The target is a DUF3077 domain-containing protein from Pseudomonas, possibly a single domain of it: MDGDDMVGEAEAVTARELVIILGQYHSAIARLGSGIISLAGVLRRSEDADVKQAADEAWAKLNEFIDCMEGVADGLNALTQKKEAGNGE

The starting design is an 82-residue minibinder: NIFVRIAALRIIRALIRRLKRYRAIVEQLERDLFAHPSGEKGDRHRAKARRQKTQAERDFEDEGREILGDGLDAAAADEAAN

The two are predicted to dock like this:
């Protein structure tokens, strides 16, 4: 019974572990994004021109980030559809 | 692994939806405060937007728990089968 592959178990990451990590990553990004929205949204009302300008720039960067995330989702969806191209769609 | 790819896609779509909803709520709050300086209408619109912001924050938490819960349910079912 000496044929065990302890290297395989030590390096293997289960689907469960990956889903948990992805969920933690999503939560961290969501909190960061919502924090930027809350802060920039309030500060865009500032009568201080420097504060308002910085908030407007942060708002624009947030919108660019959302656009990038849509591109990532599109890419993942395309990869999934490529794998299923053989089923006659 | 196909399961992981589907989970990643769902997580990213949920992130996008959460951020877009929250952005819209904050834009409405900003517009209400800027368009209604008289205070009374501004106060009413601010209160409504704050309630919507609180609901959006609750939705963030609920959606995160659902994604994690789905993964944990699948892991528990796989564990019981093995």
């Amino acid at each position: 019974m000496d044929g065990d592959d302890m290297v395989g178990e030590a390096e293997a990451v289960t689907a469960r572990e990956l889903v948990i990590i992805l969920g933690q990553y999503h939560s961290a990004i969501a909190r960061l994004g919502s924090g930027i929205i809350s802060l920039a949204g309030v500060l865009r009302r500032s009568e201080d021109a420097d504060v308002k300008q910085a908030a407007d720039e942060a708002w624009a960067k947030l919108n660019e980030f959302i656009d990038c995330m849509e591109g990532v989702a599109d890419g993942l969806n395309a990869l999934t559809q490529k794998k299923e191209a053989g089923n006659g769609e | 692994n196909i399961f992981v790819r589907i989970a990643a896609l769902r997580i990213i779509r949920a992130l996008i939806r959460r951020l877009k909803r929250y952005r819209a709520i904050v834009e409405q709050l900003e517009r209400d405060l800027f368009a209604h300086p008289s205070g009374e209408k501004g106060d009413r619109h601010r209160a409504k937007a704050r309630r919507q912001k609180t609901q959006a924050e609750r939705d963030f938490e609920d959606e995160g728990r659902e994604i994690l819960g789905d993964g944990l349910d699948a892991a528990a079912a796989d564990e019981a089968a093995n």

The site is a long helical surface. Binder helix 1 runs from target A15 and L18, past H26, M69 and L76, to I37 and W59, with charged target residues such as E70, R44 and K83 around the edges. Helix 2 lies alongside, touching the target from S38 back to R16. All structures and binding effects here are computed, so however reasonable they look, none has been measured. Each mutant is made from and compared with the reference, the best design so far, and every mutation is in the binder.

L33S, in helix 1, is predicted to be harmless. The leucine has no stable contact with the target, and the serine only grazes target R45, so there seems little to gain or lose. The starting design remains the reference.

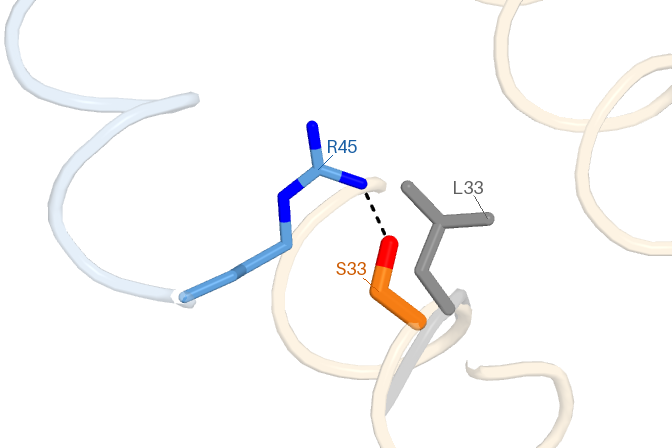
L33S near target R45, with the old side chain in gray, the new one in orange and the target in blue. Each close-up shows one of several predicted models, with close polar atoms joined by dashes; the text goes by what most predictions agree on, which may be fewer bonds.

With L9V, the modelled interface is about as good as before. Leucine rests against target A73, L76 and N77, and the shorter valine keeps the latter two. A few other hydrophobic contacts along helix 1 lapse while binder R13 gains a salt bridge to target D74, perhaps in compensation. L9 stays.

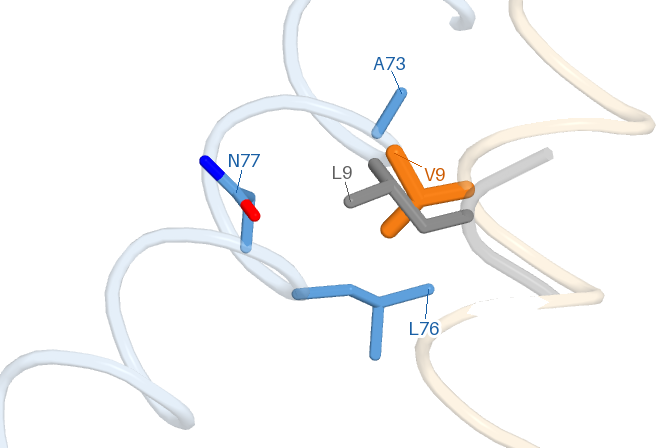
L9V beside target A73, L76 and N77.

Together, L15Y and Y22F are predicted to be harmful. In the reference, these helix 1 residues sit at the heart of the site, L15 against target H26, I29 and A30, and Y22 against target S34 and I37. The mutant cannot be placed reliably on the target, so there are no new contacts to interpret. Tyrosine may be too bulky at 15, but the lost hydroxyl at 22 could also matter. Neither mutation is kept.

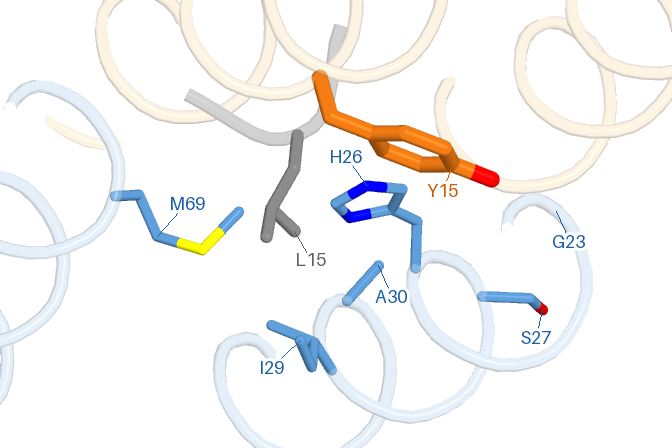
L15Y among target residues including H26, I29, A30 and M69.

The modelled interface improves with I11L. Both isomers contact target L22 and H26, but the leucine version adds a backbone hydrogen bond with H26. Elsewhere, binder N1 meets target A15, binder R18 hydrogen-bonds to target S34, and binder F60 reaches target H26. Moving the side-chain branch away from the backbone may let helix 1 settle more comfortably. This mutant becomes the reference.

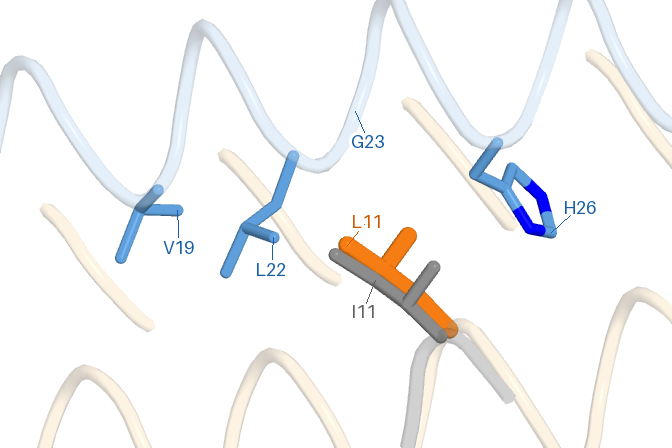
I11L with target V19, L22, G23 and H26.

K20N makes the modelled interface deteriorate. From helix 1, the lysine lies along target I66 and forms a salt bridge with target E70. Asparagine, short and neutral, loses the bridge and hardly reaches I66, which probably accounts for the cost. K20 is retained.

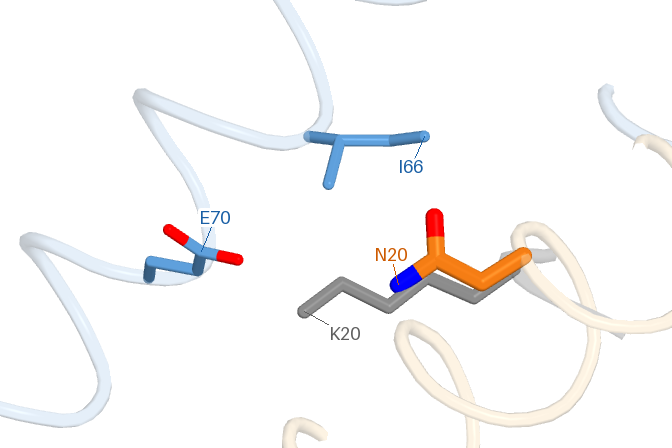
K20N beside target I66 and E70.

In helix 2, F60L is predicted to be harmless. The phenyl ring covers target H26 and A30, whereas leucine only brushes them, and some contacts shift around target V19, I20 and G23. The ring's packing is apparently dispensable, but removing it offers no advantage, and the reference stands.

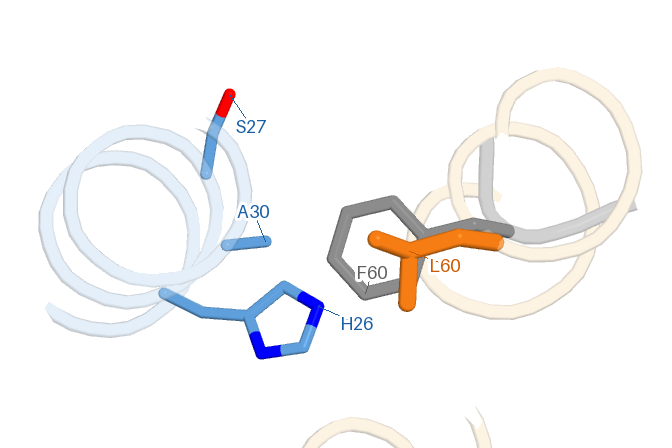
F60L near target H26, S27 and A30.

The pair R18F and E30A is predicted to be helpful. At binder position 18, a hydrogen bond to target S34 gives way to a ring lying over target A30 and S34, small residues that leave room for a flat aromatic group. Farther along helix 1, position 30 gives up its salt bridge to target R44, and the alanine sits against target R45. This mutant alone cannot separate the two effects, and both mutations are carried forward.

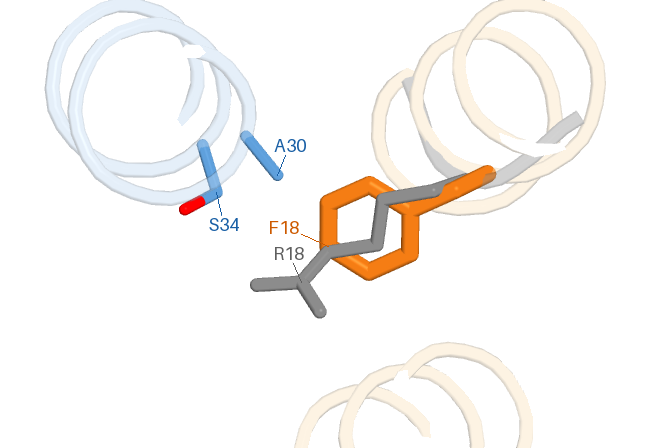
R18F with target A30 and S34.

I12T improves the modelled interface and joins the reference. The local contacts do not readily explain why, since isoleucine touches target M69 and A73 and threonine keeps only A73. Nearby on helix 1, however, binder A8 now meets target L76, and binder R5 trades an unfavorable approach to target K83 for a hydrogen bond to the backbone of target L79. The smaller side chain may allow the helix to reseat.

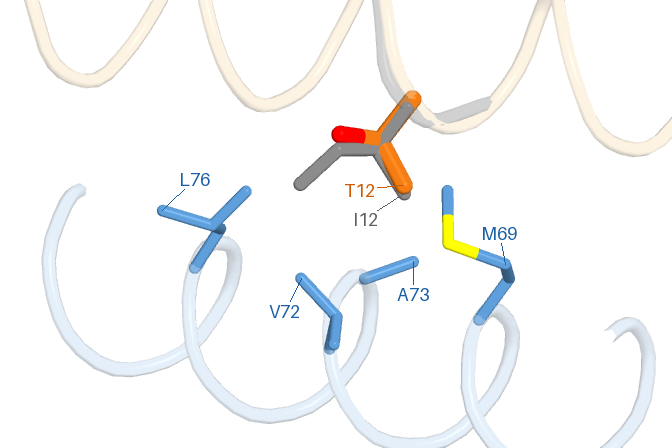
I12T among target M69, V72, A73 and L76.

A8S is predicted to be harmful. Either residue lies against target L76, so the contacts show no obvious loss. My inference is that a hydroxyl pays to shed water beside a leucine that offers no hydrogen bond in return. The alanine stays.

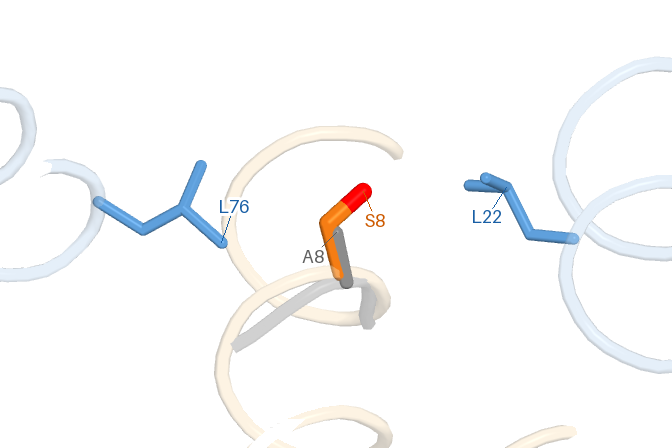
A8S beside target L22 and L76.

When R5V and L68V are combined, the modelled interface improves. In helix 1, valine 5 gives up the arginine's hydrogen bond and lightly touches target L76, L79 and T80. In helix 2, valine 68 keeps target V19 but loses G23. Meanwhile binder I2 reaches target K83, and binder T12 picks up target M69. Smaller side chains may permit a closer overall fit, though neither mutation can be credited alone. Both enter the reference.

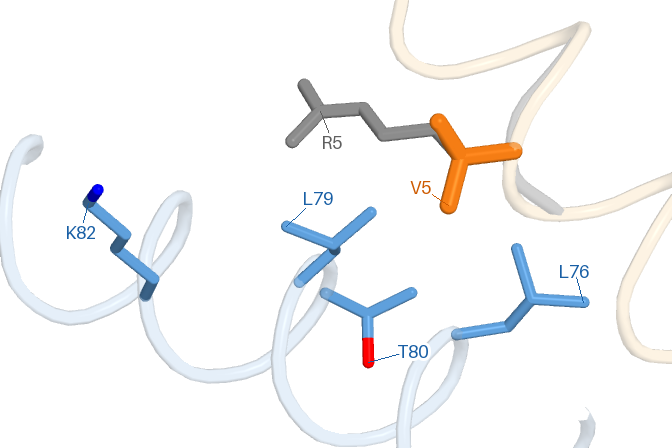
R5V near target L76, L79, T80 and K82.

L19V with F60I leaves the modelled interface about level. Binder L19 spans target G33, F65 and I66, of which valine holds only I66, while isoleucine 60 preserves the contacts with target H26 and A30. Gains elsewhere, including a hydrogen bond from binder Y22 to target S38, may offset the lost packing. Neither mutation is adopted.

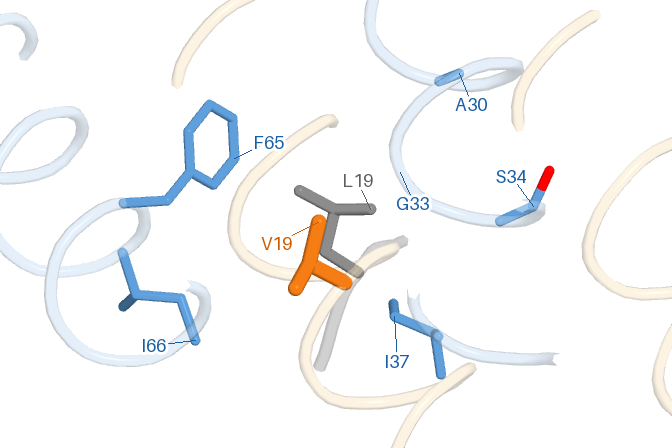
L19V among target residues including G33, I37, F65 and I66.

Restoring the glutamate with A30E is predicted to be harmless. The alanine by now scarcely touches target R45, whereas glutamate lies against it and rebuilds the salt bridge to target R44. That this brings no benefit suggests the bridge is worth little, and that R18F supplied most of the earlier pair's gain. The reference keeps alanine.

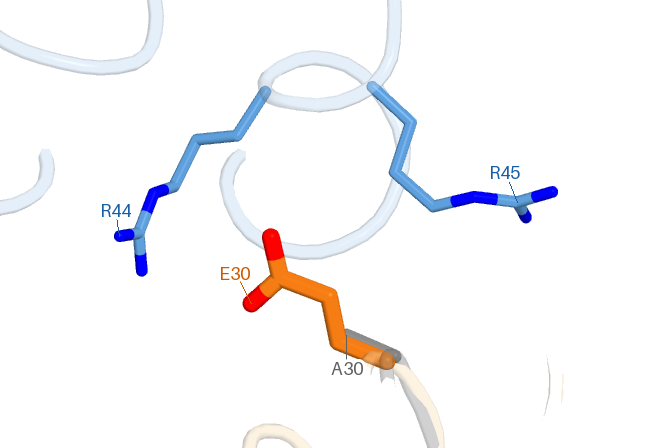
A30E beside target R44 and R45.

I16L makes little difference to the modelled interface. Leucine keeps this helix 1 position against target M69 and E70 and adds I66. At the same time, binder K20 loses target I66, and binder T12 loses target M69 and V72. The packing seems merely redistributed, and I16 remains.

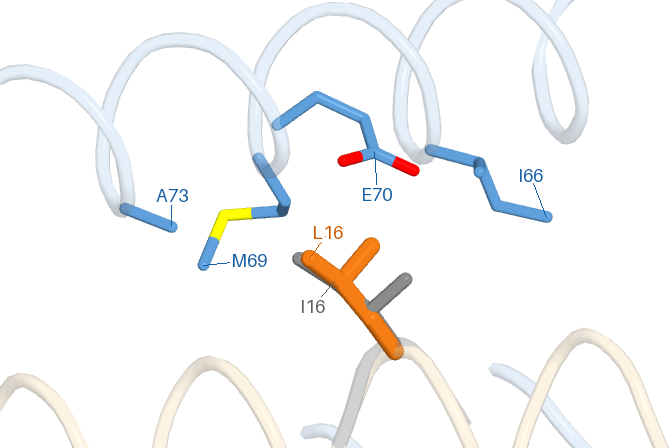
I16L with target I66, M69, E70 and A73.

L11M is predicted to be harmless. Methionine retains the contacts with target L22 and H26, including the backbone hydrogen bond, and also reaches target G23. Like leucine, it has no branch next to the backbone, which may be why the two serve equally well. Leucine stays in the reference.

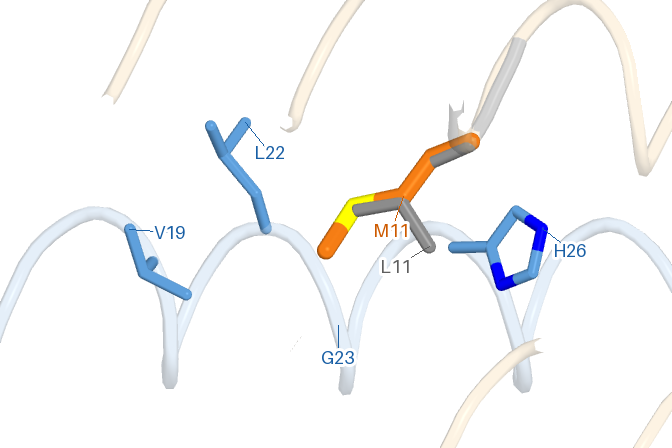
L11M near target V19, L22, G23 and H26.

The modelled interface is essentially unaffected by R50K. Neither residue makes lasting contact with the target from this part of helix 2, and the positive charge is conserved. The mutation is not kept.

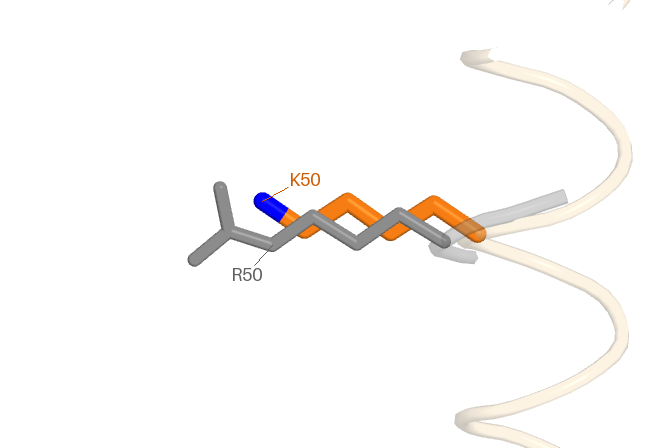
R50K, with no target residue close enough to draw.

G64V and A75I, both in helix 2, are together predicted to be helpful. Glycine 64 only skims target H26, whereas valine settles over target G23, where the absence of a side chain leaves space. Alanine 75 hardly reaches target R16, whereas isoleucine covers target A12, A15 and R16. Helix 1 adjusts too: binder L11 loses its backbone hydrogen bond with target H26, and binder T12 gains a hydrogen bond to that histidine. Both larger residues plausibly fill gaps, though their shares are unknown. This mutant is the new reference.

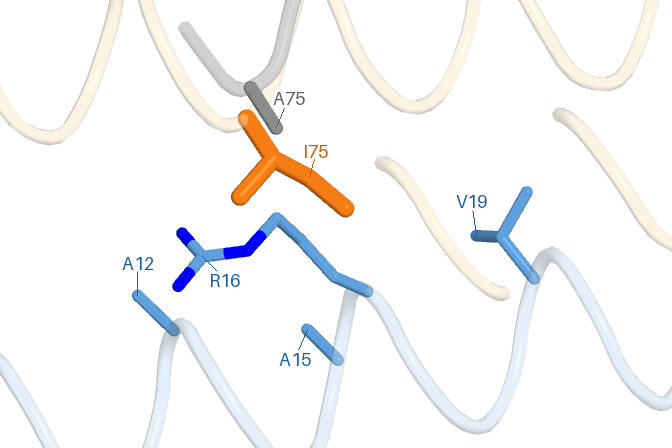
A75I beside target A12, A15, R16 and V19.

The loop mutations N1S and P37S are predicted to be harmless as a pair. Serine 1 has a looser hold on target A15 than the asparagine does, and binder position 37 has no persistent target contact in either form. Both seem peripheral, and neither is carried forward.

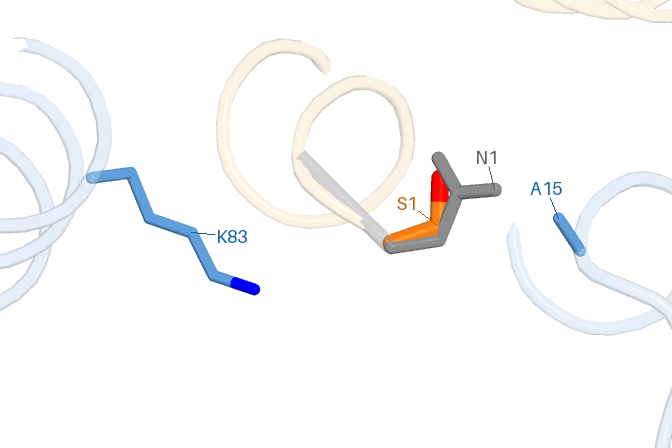
N1S near target A15 and K83.

With F60Y, the modelled interface holds steady. Tyrosine stays against target A30 and replaces packing on target H26 with a hydrogen bond to its backbone. That bond may do no more than repay the cost of taking the hydroxyl out of water. F60 is retained.

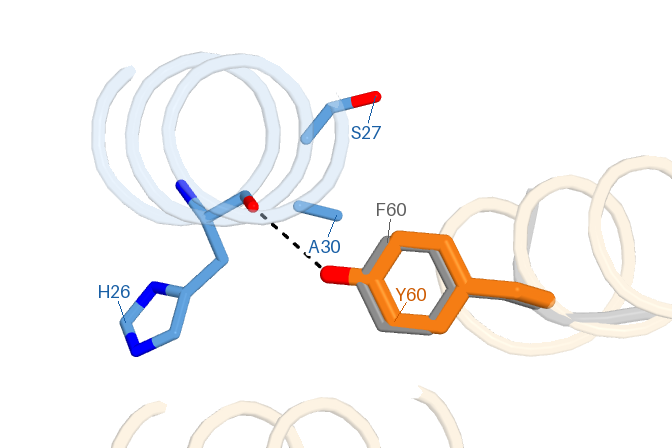
F60Y with target H26, S27 and A30.

The best design overall carries R5V, I11L, I12T, R18F, E30A, G64V, L68V and A75I. Its interface is modelled with confidence and is predicted to be far better than that of the starting design.

Its sequence is: NIFVVIAALRLTRALIRFLKRYRAIVEQLARDLFAHPSGEKGDRHRAKARRQKTQAERDFEDEVREIVGDGLDAIAADEAAN

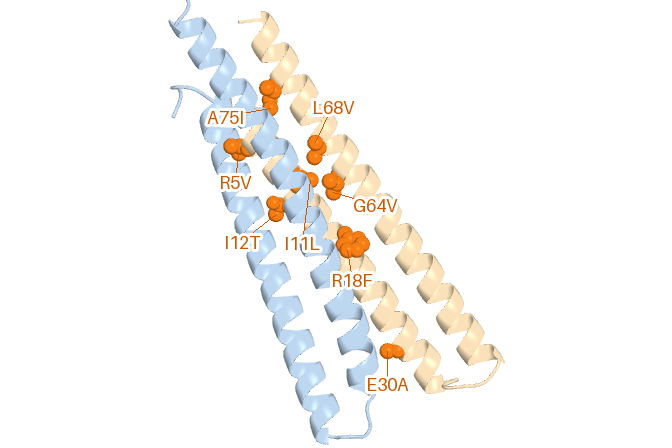
The whole final complex, with the target in pale blue, the binder in pale orange and side chains that differ from the start as orange spheres.

For this target, the predictions favor a long, mostly hydrophobic face on helix 1, with each side chain sized to its place. That means leucine or methionine at 11 against target L22 and H26, alanine at 8 against target L76, threonine in preference to isoleucine at 12, and probably phenylalanine at 18 over target A30 and S34. Binder L15 and Y22 are best left in place, although they were only changed together. Among the charges, binder K20 opposite target E70 appears valuable, while a salt bridge to target R44 is optional.

On helix 2, the predictions favor valine at 64 together with isoleucine at 75, covering the target helix from G23 back to A12, and valine at 68 in combination with valine at 5 on helix 1. Binder position 60 accepts several aliphatic or aromatic residues, and 9, 16 and 19 tolerate the conservative swaps tried. The changes predicted to weaken binding, and so the ones to avoid, are a polar serine at 8, a short neutral residue at 20, and tyrosine at 15 combined with phenylalanine at 22.